# Antibody design against YhbY

The target was the ribosome assembly RNA-binding protein YhbY from Betaproteobacteria.

Target sequence: MPLTAAQRKSLKARAHALQPVVLIGGNGLTEAVLKEIDASLKAHELIKVHVAGEDKQTRELLQAEICGQVSAEPVQAIGRMLVIYREKPASGTQGSKASSRRRTPRQTKRSFQGHE

Starting heavy (HC) and light (LC) variable domains, each numbered sequentially: VH: QVQLVQSGGEVKKPGASVKVSCKASGYSISAYHTSWVRQAPGQGLEWMGWILHFLDKTNYEQKFQGRVTMTTDTSTGTAYMELRSLTSDDTAVYYCARLVYVAAGYVYIAIMDVWGQGTTVTVSS VL: DIQLTQSPDSLAVSLGERATINCKSSQSLLNSQNGKNALAWYQQKPGQPPKLLIYWASTRFSGVPDRFSGSGSGTDFTLTISSLQAEDVAVYYCQQAYTLPWTFGGGTKVDIK

Here is the predicted structure of the unmutated complex.
Amino acid sequence: MPLTAAQRKSLKARAHALQPVVLIGGNGLTEAVLKEIDASLKAHELIKVHVAGEDKQTRELLQAEICGQVSAEPVQAIGRMLVIYREKPASGTQGSKASSRRRTPRQTKRSFQGHE
Amino acid sequence: QVQLVQSGGEVKKPGASVKVSCKASGYSISAYHTSWVRQAPGQGLEWMGWILHFLDKTNYEQKFQGRVTMTTDTSTGTAYMELRSLTSDDTAVYYCARLVYVAAGYVYIAIMDVWGQGTTVTVSS
Amino acid sequence: DIQLTQSPDSLAVSLGERATINCKSSQSLLNSQNGKNALAWYQQKPGQPPKLLIYWASTRFSGVPDRFSGSGSGTDFTLTISSLQAEDVAVYYCQQAYTLPWTFGGGTKVDIK
Repeated sequence: MPLTAAQRKSLKARAHALQPVVLIGGNGLTEAVLKEIDASLKAHELIKVHVAGEDKQTRELLQAEICGQVSAEPVQAIGRMLVIYREKPASGTQGSKASSRRRTPRQTKRSFQGHE
Repeated sequence: QVQLVQSGGEVKKPGASVKVSCKASGYSISAYHTSWVRQAPGQGLEWMGWILHFLDKTNYEQKFQGRVTMTTDTSTGTAYMELRSLTSDDTAVYYCARLVYVAAGYVYIAIMDVWGQGTTVTVSS
Repeated sequence: DIQLTQSPDSLAVSLGERATINCKSSQSLLNSQNGKNALAWYQQKPGQPPKLLIYWASTRFSGVPDRFSGSGSGTDFTLTISSLQAEDVAVYYCQQAYTLPWTFGGGTKVDIK
């Protein structure tokens, strides 16, 4: 599910003190970089990615591509920093498709709708 | 220059399998989804599924689940789609396509921006 | 699954005239977060693979001539070719990018009258 404005604002505040954990350098978006991003999201859920040497438009394209590939949500793109978020999977429902988990089902007690 | 080049056409008998290759140049195939789409003669386009190598993830359309396997060989930069238990209904042109994500605000969707030339698979007795 | 219905099935248009292709979705493709619709348009010329024209319903892909435009919202979408050229003879497909499985419309064949 895409983040709400309130969720994004909260994550931006949490991200302020973070240090970048991944650098995208001159070779761009490689398998090694994407594996590092995926691992960092598994460990921290909310991470900063530093992008060296690209203009703003290219950094925005990279954020979209990263988020799509690893099923993460964009939080912020400011300066050379991309902030992205991915909640740890609760039950392995990562179809990793164009849409994230539909959250229409409520979570009263166990009303999971668990289809990806 | 981003390019996808597919293997040549094949003629198969019912019950056989086919494995179509899709070689990428100009980008790292392991770092992007590769989507497969087919088109029966005189018919429209049918999405079959995608693979993302670096996460070892696949997603197959339900009607192909159990009959299709999509793989990537990163040493050659080549994606493969194998379709088993062929019938005459599987006669089609099979396309691979690079899948990329495009944003509008904080939301993104997937599009297929570069396509292979297609591989004709004919299933006949 | 989301079904897409295109109309007409085929269309003949004189050179330089407007061609209009419709696509109707079985459910809304509108994303409430950004007010944009998850729909793409592809062109397939005879003997060629599909080629992306439009995404987010109205955004032209890089290198696509400005005579191609997309419009519509919710369930009803239109691809317009403002001044048909000879090279525009093709089959045009809409595709929803809202949820898996991705599905295509049945196609609209455009010919020169």

All structures here were computed rather than measured, so every effect on binding is a prediction.

## Design 1: HC Y32L and HC L55D

Our model suggested that HC Y32L with HC L55D severely hindered recognition of the target. In the baseline, the best design so far, HC Y32 in CDR-H1 lay against target E65, and HC L55 in CDR-H2 against target D38. The variant could not be placed reliably. An aspartate beside D38 may have been repelled, though the smaller residue at HC 32 could also have contributed.

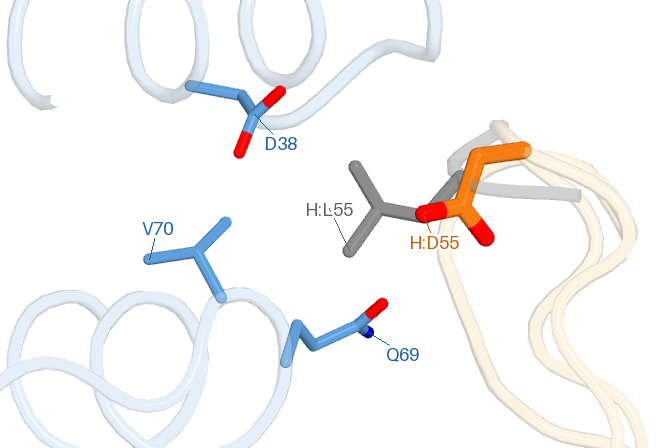
HC L55D overlaid on the earlier pose near target D38, Q69 and V70, with the old side chain gray, the new one orange and target residues blue. The close-ups each come from a single predicted structure, whose polar contacts are dashed; only those that persist from model to model count as bonds in the text.

## Design 2: HC H33K

It seemed from the model that the HC H33K variant bound much more strongly than the baseline. The CDR-H1 histidine had simply rested against target Q69. Lysine kept that contact and added hydrogen bonds to the target G68 backbone and, through its own backbone, to Q69. These residues end a helix, where exposed carbonyls plausibly suited a long, positive side chain.

The pose shifted too. HC Y32 met Q69 and the HC L99 backbone hydrogen-bonded to it, while HC L52 and HC F54 left it. HC F54 reached target D38, and HC Y101 lost its packing on target E65. This became the baseline.

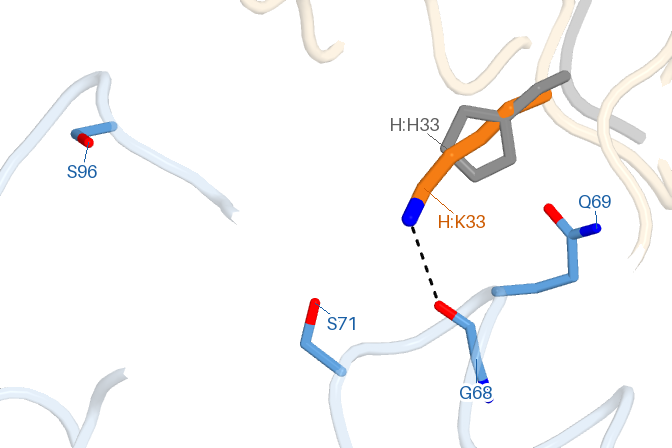
HC H33K with target G68, Q69, S71 and S96.

## Design 3: HC Y101E and HC Y108D

Against the baseline, the HC Y101E and HC Y108D variant lost heavily on predicted affinity. Both CDR-H3 tyrosines had covered the target helix. HC Y101 touched G68 and Q69 and made a backbone hydrogen bond to E65, while HC Y108 lay on C67, G68 and P74 and hydrogen-bonded to the C67 and A72 backbones. No dependable pose emerged, perhaps because carboxylates are costly to bury near an acidic residue.

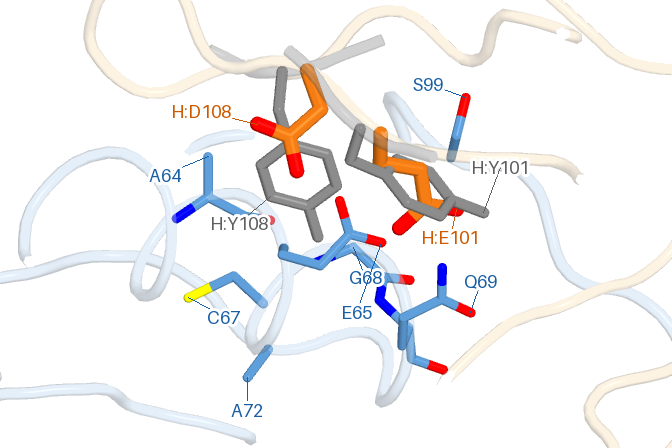
HC Y101E and HC Y108D overlaid on the earlier pose near target E65, C67, G68, Q69 and A72.

## Design 4: HC L99Q, HC V100G and HC Y101N

Together, HC L99Q, HC V100G and HC Y101N probably impaired binding severely, according to the model. This stretch had made backbone hydrogen bonds to target Q69 and E65, with HC V100 only grazing them. The variant's pose was uncertain. Backbone bonds depend on loop shape, which a flexible glycine and the loss of hydrophobic bulk may have disturbed.

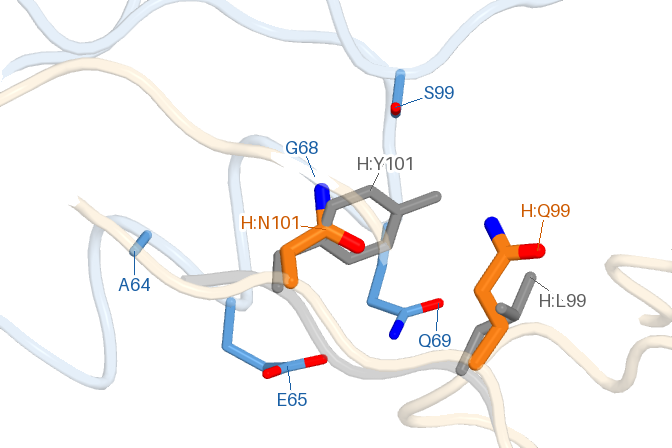
HC L99Q and HC Y101N overlaid on the earlier pose near target A64, E65, G68 and Q69.

## Design 5: LC S28D

Taken alone, LC S28D left predicted binding about as tight as the baseline's. Neither residue at this CDR-L1 position touched the target consistently, which likely explained the tolerance. The pose moved and HC Y108 met target H115, but the edit was not kept.

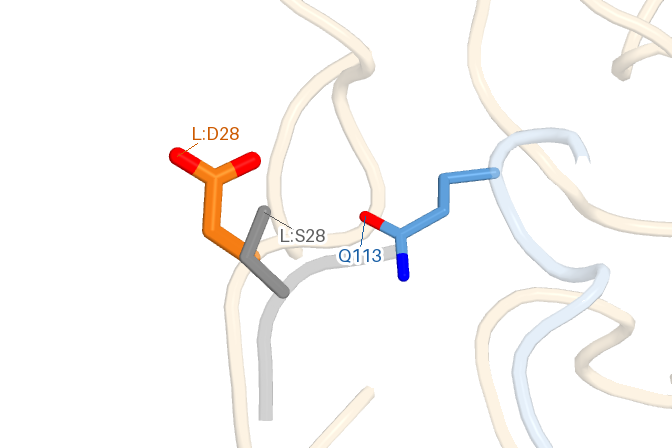
LC S28D with target Q113.

## Design 6: HC S30I, HC L99D and LC N31D

Our model suggested that HC S30I, HC L99D and LC N31D together greatly hindered recognition. HC S30 had hydrogen-bonded to target E31, the HC L99 backbone had bonded to target Q69, and LC N31 had brushed target F112 and Q113. No reliable pose remained. Isoleucine lacks serine's hydroxyl, and aspartate may have unsettled the base of CDR-H3, but the effects could not be separated.

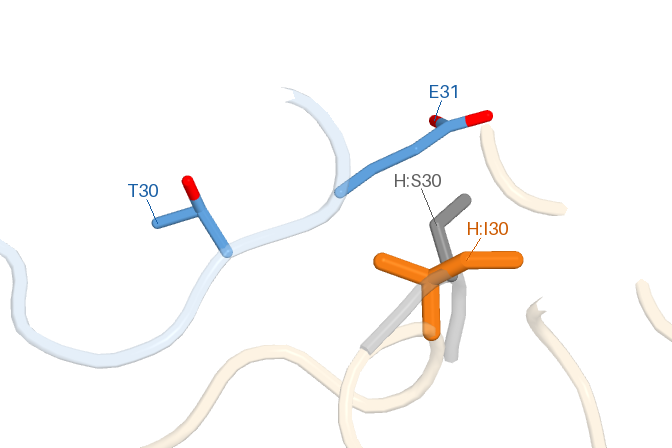
HC S30I with target T30 and E31.

## Design 7: HC K33R, HC Y106G and LC F61A

The variant with HC K33R, HC Y106G and LC F61A seemed, in the model, to bind far less strongly than the baseline, and had no trustworthy pose. Glycine removed the ring that had lain on target R8 and P74. Arginine kept the charge at HC 33, but its broader tip may have fitted poorly at target G68. LC F61 had made no lasting target contact.

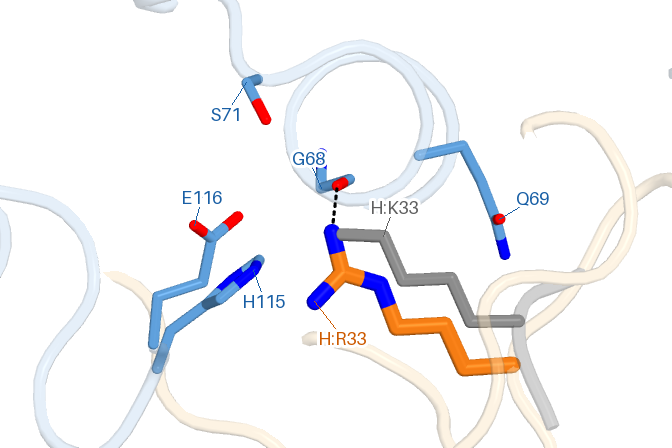
HC K33R with target G68, Q69 and S71.

## Design 8: HC A31L and HC Y106W

Against the baseline, the HC A31L and HC Y106W variant won on predicted affinity. HC A31 had only skimmed target L29, L34 and Q69, whereas leucine settled against L29, T30 and L34. Tryptophan kept the tyrosine's contacts with target R8 and P74 and extended along the strand to V75 and Q76. Either or both may have helped by burying more surface, although LC Q33 lost a hydrogen bond to the target L3 backbone. Both edits entered the baseline.

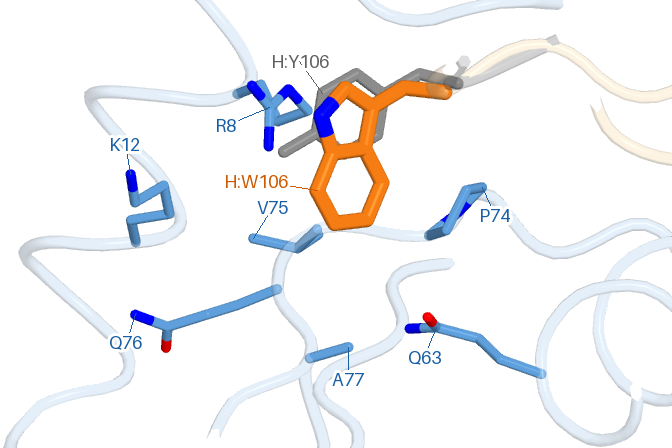
HC Y106W with target R8, P74, V75 and Q76.

## Design 9: HC F54I and HC L55F

HC F54I with HC L55F probably made little difference to modelled binding. Isoleucine kept the phenylalanine's contacts with target E31, L34 and K35 but lost D38 and V70. The new HC F55 added K35 to the leucine's contact with D38, while HC L31 drew away from L34. Gains and losses may have cancelled, and the baseline stayed.

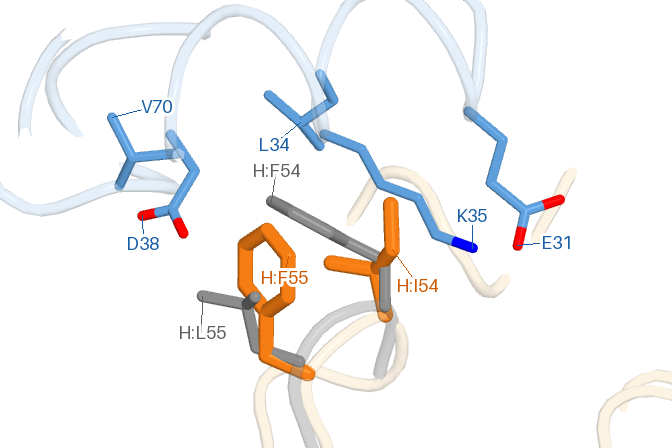
HC F54I and HC L55F with target E31, L34, K35, D38 and V70.

## Design 10: HC Y108W

Taken alone, HC Y108W was predicted to bind far less tightly than the baseline. The tyrosine had sat against target C67 and P74, and the variant found no convincing pose. The larger indole was probably too bulky for this spot between helix and strand.

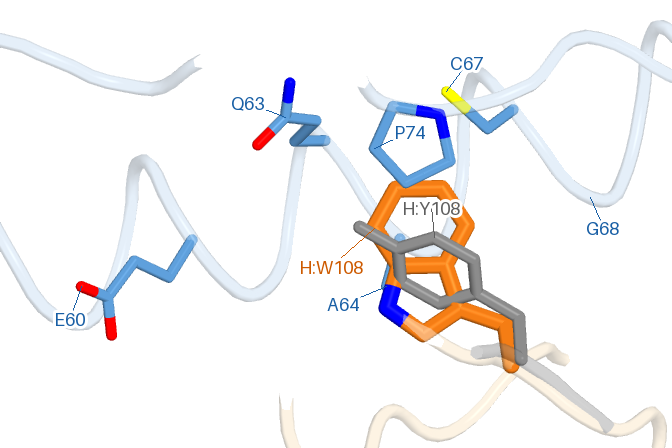
HC Y108W overlaid on the earlier pose near target A64, C67, G68 and P74.

## Design 11: HC S30R, HC V100N and HC Y108F

Our model suggested that HC S30R, HC V100N and HC Y108F together sharply hindered recognition. The edits replaced the serine bonded to target E31, a valine at the edge of target E65 and Q69, and the tyrosine on target C67 and P74. Arginine might have paired with E31, and phenylalanine kept a ring, yet the pose was unresolved. The contacts did not identify the cause.

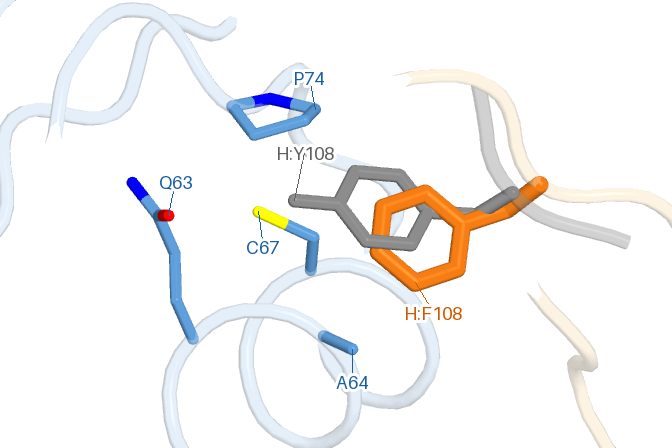
HC Y108F with target Q63, A64, C67 and P74.

## Design 12: HC L31R and HC L55S

It seemed from the model that the HC L31R and HC L55S variant bound about as strongly as the baseline. Arginine gave up target L34 but kept L29 and T30, hydrogen-bonded to the L29 backbone and formed a salt bridge with E65. LC Q33 regained its bond to target L3. However, serine lost the contact with target D38, HC S30 lost its bond to target E31, and HC Y32 left E65 and Q69. The trade appeared even, and neither edit was kept.

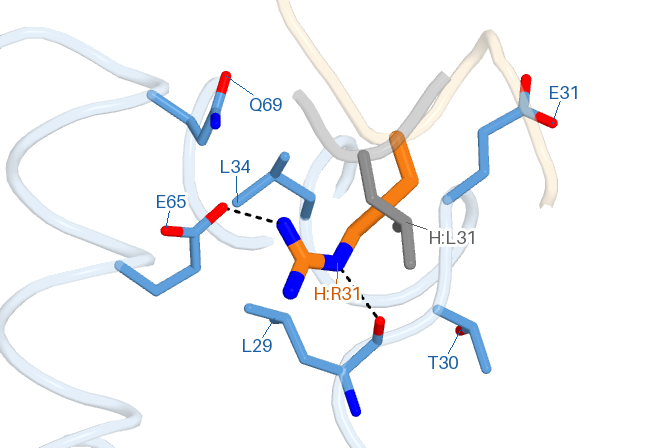
HC L31R with target L29, T30, L34 and E65.

## Design 13: HC K33A and HC Y108F

Against the baseline, the HC K33A and HC Y108F variant lost badly on predicted affinity. Phenylalanine kept target C67 and P74 and added A64, G68 and H115, but alanine lost the lysine's hydrogen bonds and scarcely reached target Q69. In the shifted pose, HC Y32 and HC L99 also released Q69, though the HC L31 backbone bonded to it, and HC L55 moved from target D38 to V70. Given design 2, losing the lysine was the likelier cause.

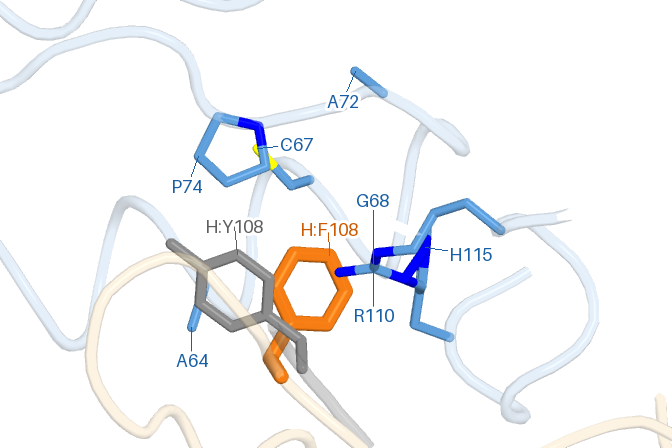
HC Y108F with target A64, C67, G68, P74 and H115.

## Design 14: HC K33P and HC Y108S

HC K33P with HC Y108S probably impaired binding greatly, and the model offered no firm pose. Proline has neither lysine's charged tip nor a backbone NH, so the bonds to target G68 and Q69 were unlikely to survive. Serine was presumably too small to cover target C67 and P74.

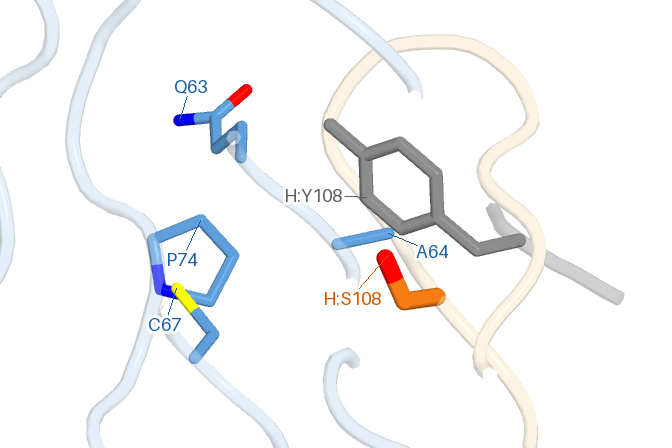
HC Y108S with target Q63, A64, C67 and P74.

## Design 15: HC F54G, HC Y108L and LC N31L

Taken together, HC F54G, HC Y108L and LC N31L were predicted to bind more tightly than the baseline. Glycine gave up the phenylalanine's broad contact, only brushing target E31 and K35, but the pose shifted and HC L55 took over L34, K35 and V70. HC L108 kept target C67 and P74, added A64 and made a backbone hydrogen bond to Q113. LC L31 lightly touched target P2 and Q113, where asparagine had made no consistent contact. Smaller side chains may have let the antibody reseat, though no edit was tested alone. All three were carried forward.

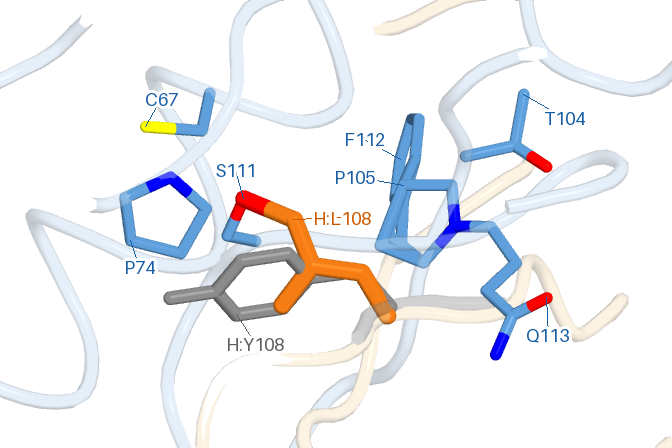
HC Y108L, with the old binder overlaid on the new pose, near target C67, P74 and Q113.

## Design 16: HC L108R, LC L31N and LC A97T

Our model suggested that HC L108R, LC L31N and LC A97T together strongly hindered recognition, leaving no credible pose. LC L31 had just reached target P2 and Q113, and LC A97 in CDR-L3 had grazed Q113 and G114. Since earlier baselines tolerated LC N31, a long, charged arginine against target A64, C67 and P74 was a likelier problem, though crowding by threonine remained possible.

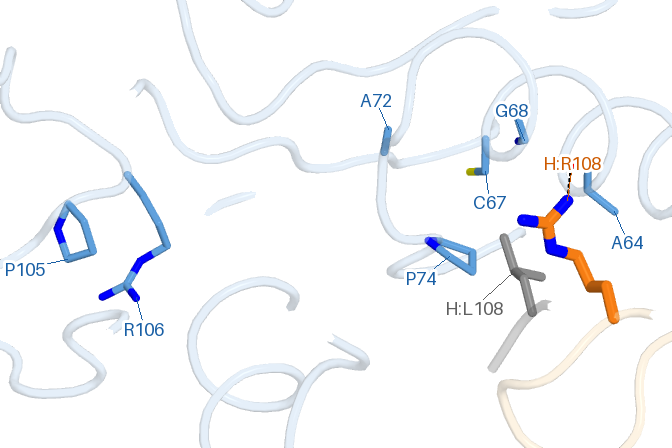
HC L108R with target A64, C67, G68 and P74.

## What the predictions favored

Design 15 was the best overall, with a confidently modelled interface and predicted binding far better than the start's. It carried HC A31L, HC H33K, HC F54G, HC Y106W, HC Y108L and LC N31L.

Final sequences: VH: QVQLVQSGGEVKKPGASVKVSCKASGYSISLYKTSWVRQAPGQGLEWMGWILHGLDKTNYEQKFQGRVTMTTDTSTGTAYMELRSLTSDDTAVYYCARLVYVAAGWVLIAIMDVWGQGTTVTVSS VL: DIQLTQSPDSLAVSLGERATINCKSSQSLLLSQNGKNALAWYQQKPGQPPKLLIYWASTRFSGVPDRFSGSGSGTDFTLTISSLQAEDVAVYYCQQAYTLPWTFGGGTKVDIK

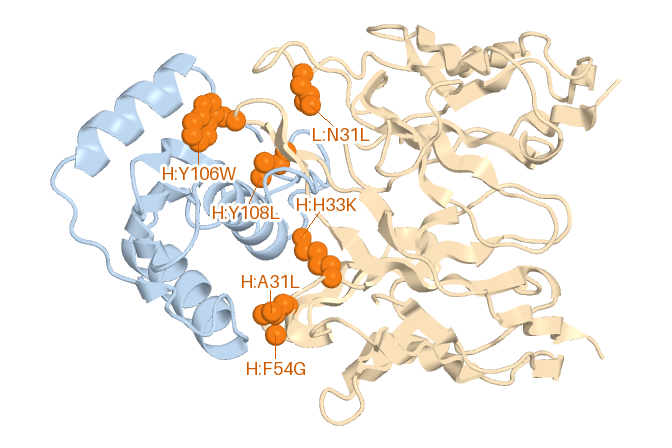
The final complex, with the target pale blue, the binder pale orange and changed side chains as orange spheres.

The predictions centred on the target helix from A64 to Q69. They most clearly favored lysine at HC 33, bonded to G68 and Q69, supported by HC Y32 and the HC L99–Y101 stretch.

Around this core, the best design placed hydrophobic side chains: HC L31 on target L29 and L34, HC L55 on target L34 and V70, a broad HC W106 on the target P74–Q76 strand, and a medium-sized HC L108 on target C67 and P74. HC K57 paired with target D38, albeit near the like-charged R86, and CDR-H3 also held target Q113. HC 31, 54 and 55 accepted varied residues in combination.

The predictions argued directly against tryptophan at HC 108. With less certainty, because the edits came in groups, they disfavored replacing HC K33 or HC S30, stripping bulk from HC 99–101 or HC 106, putting charged or small polar residues at HC 108, and placing acids near target D38 or E65.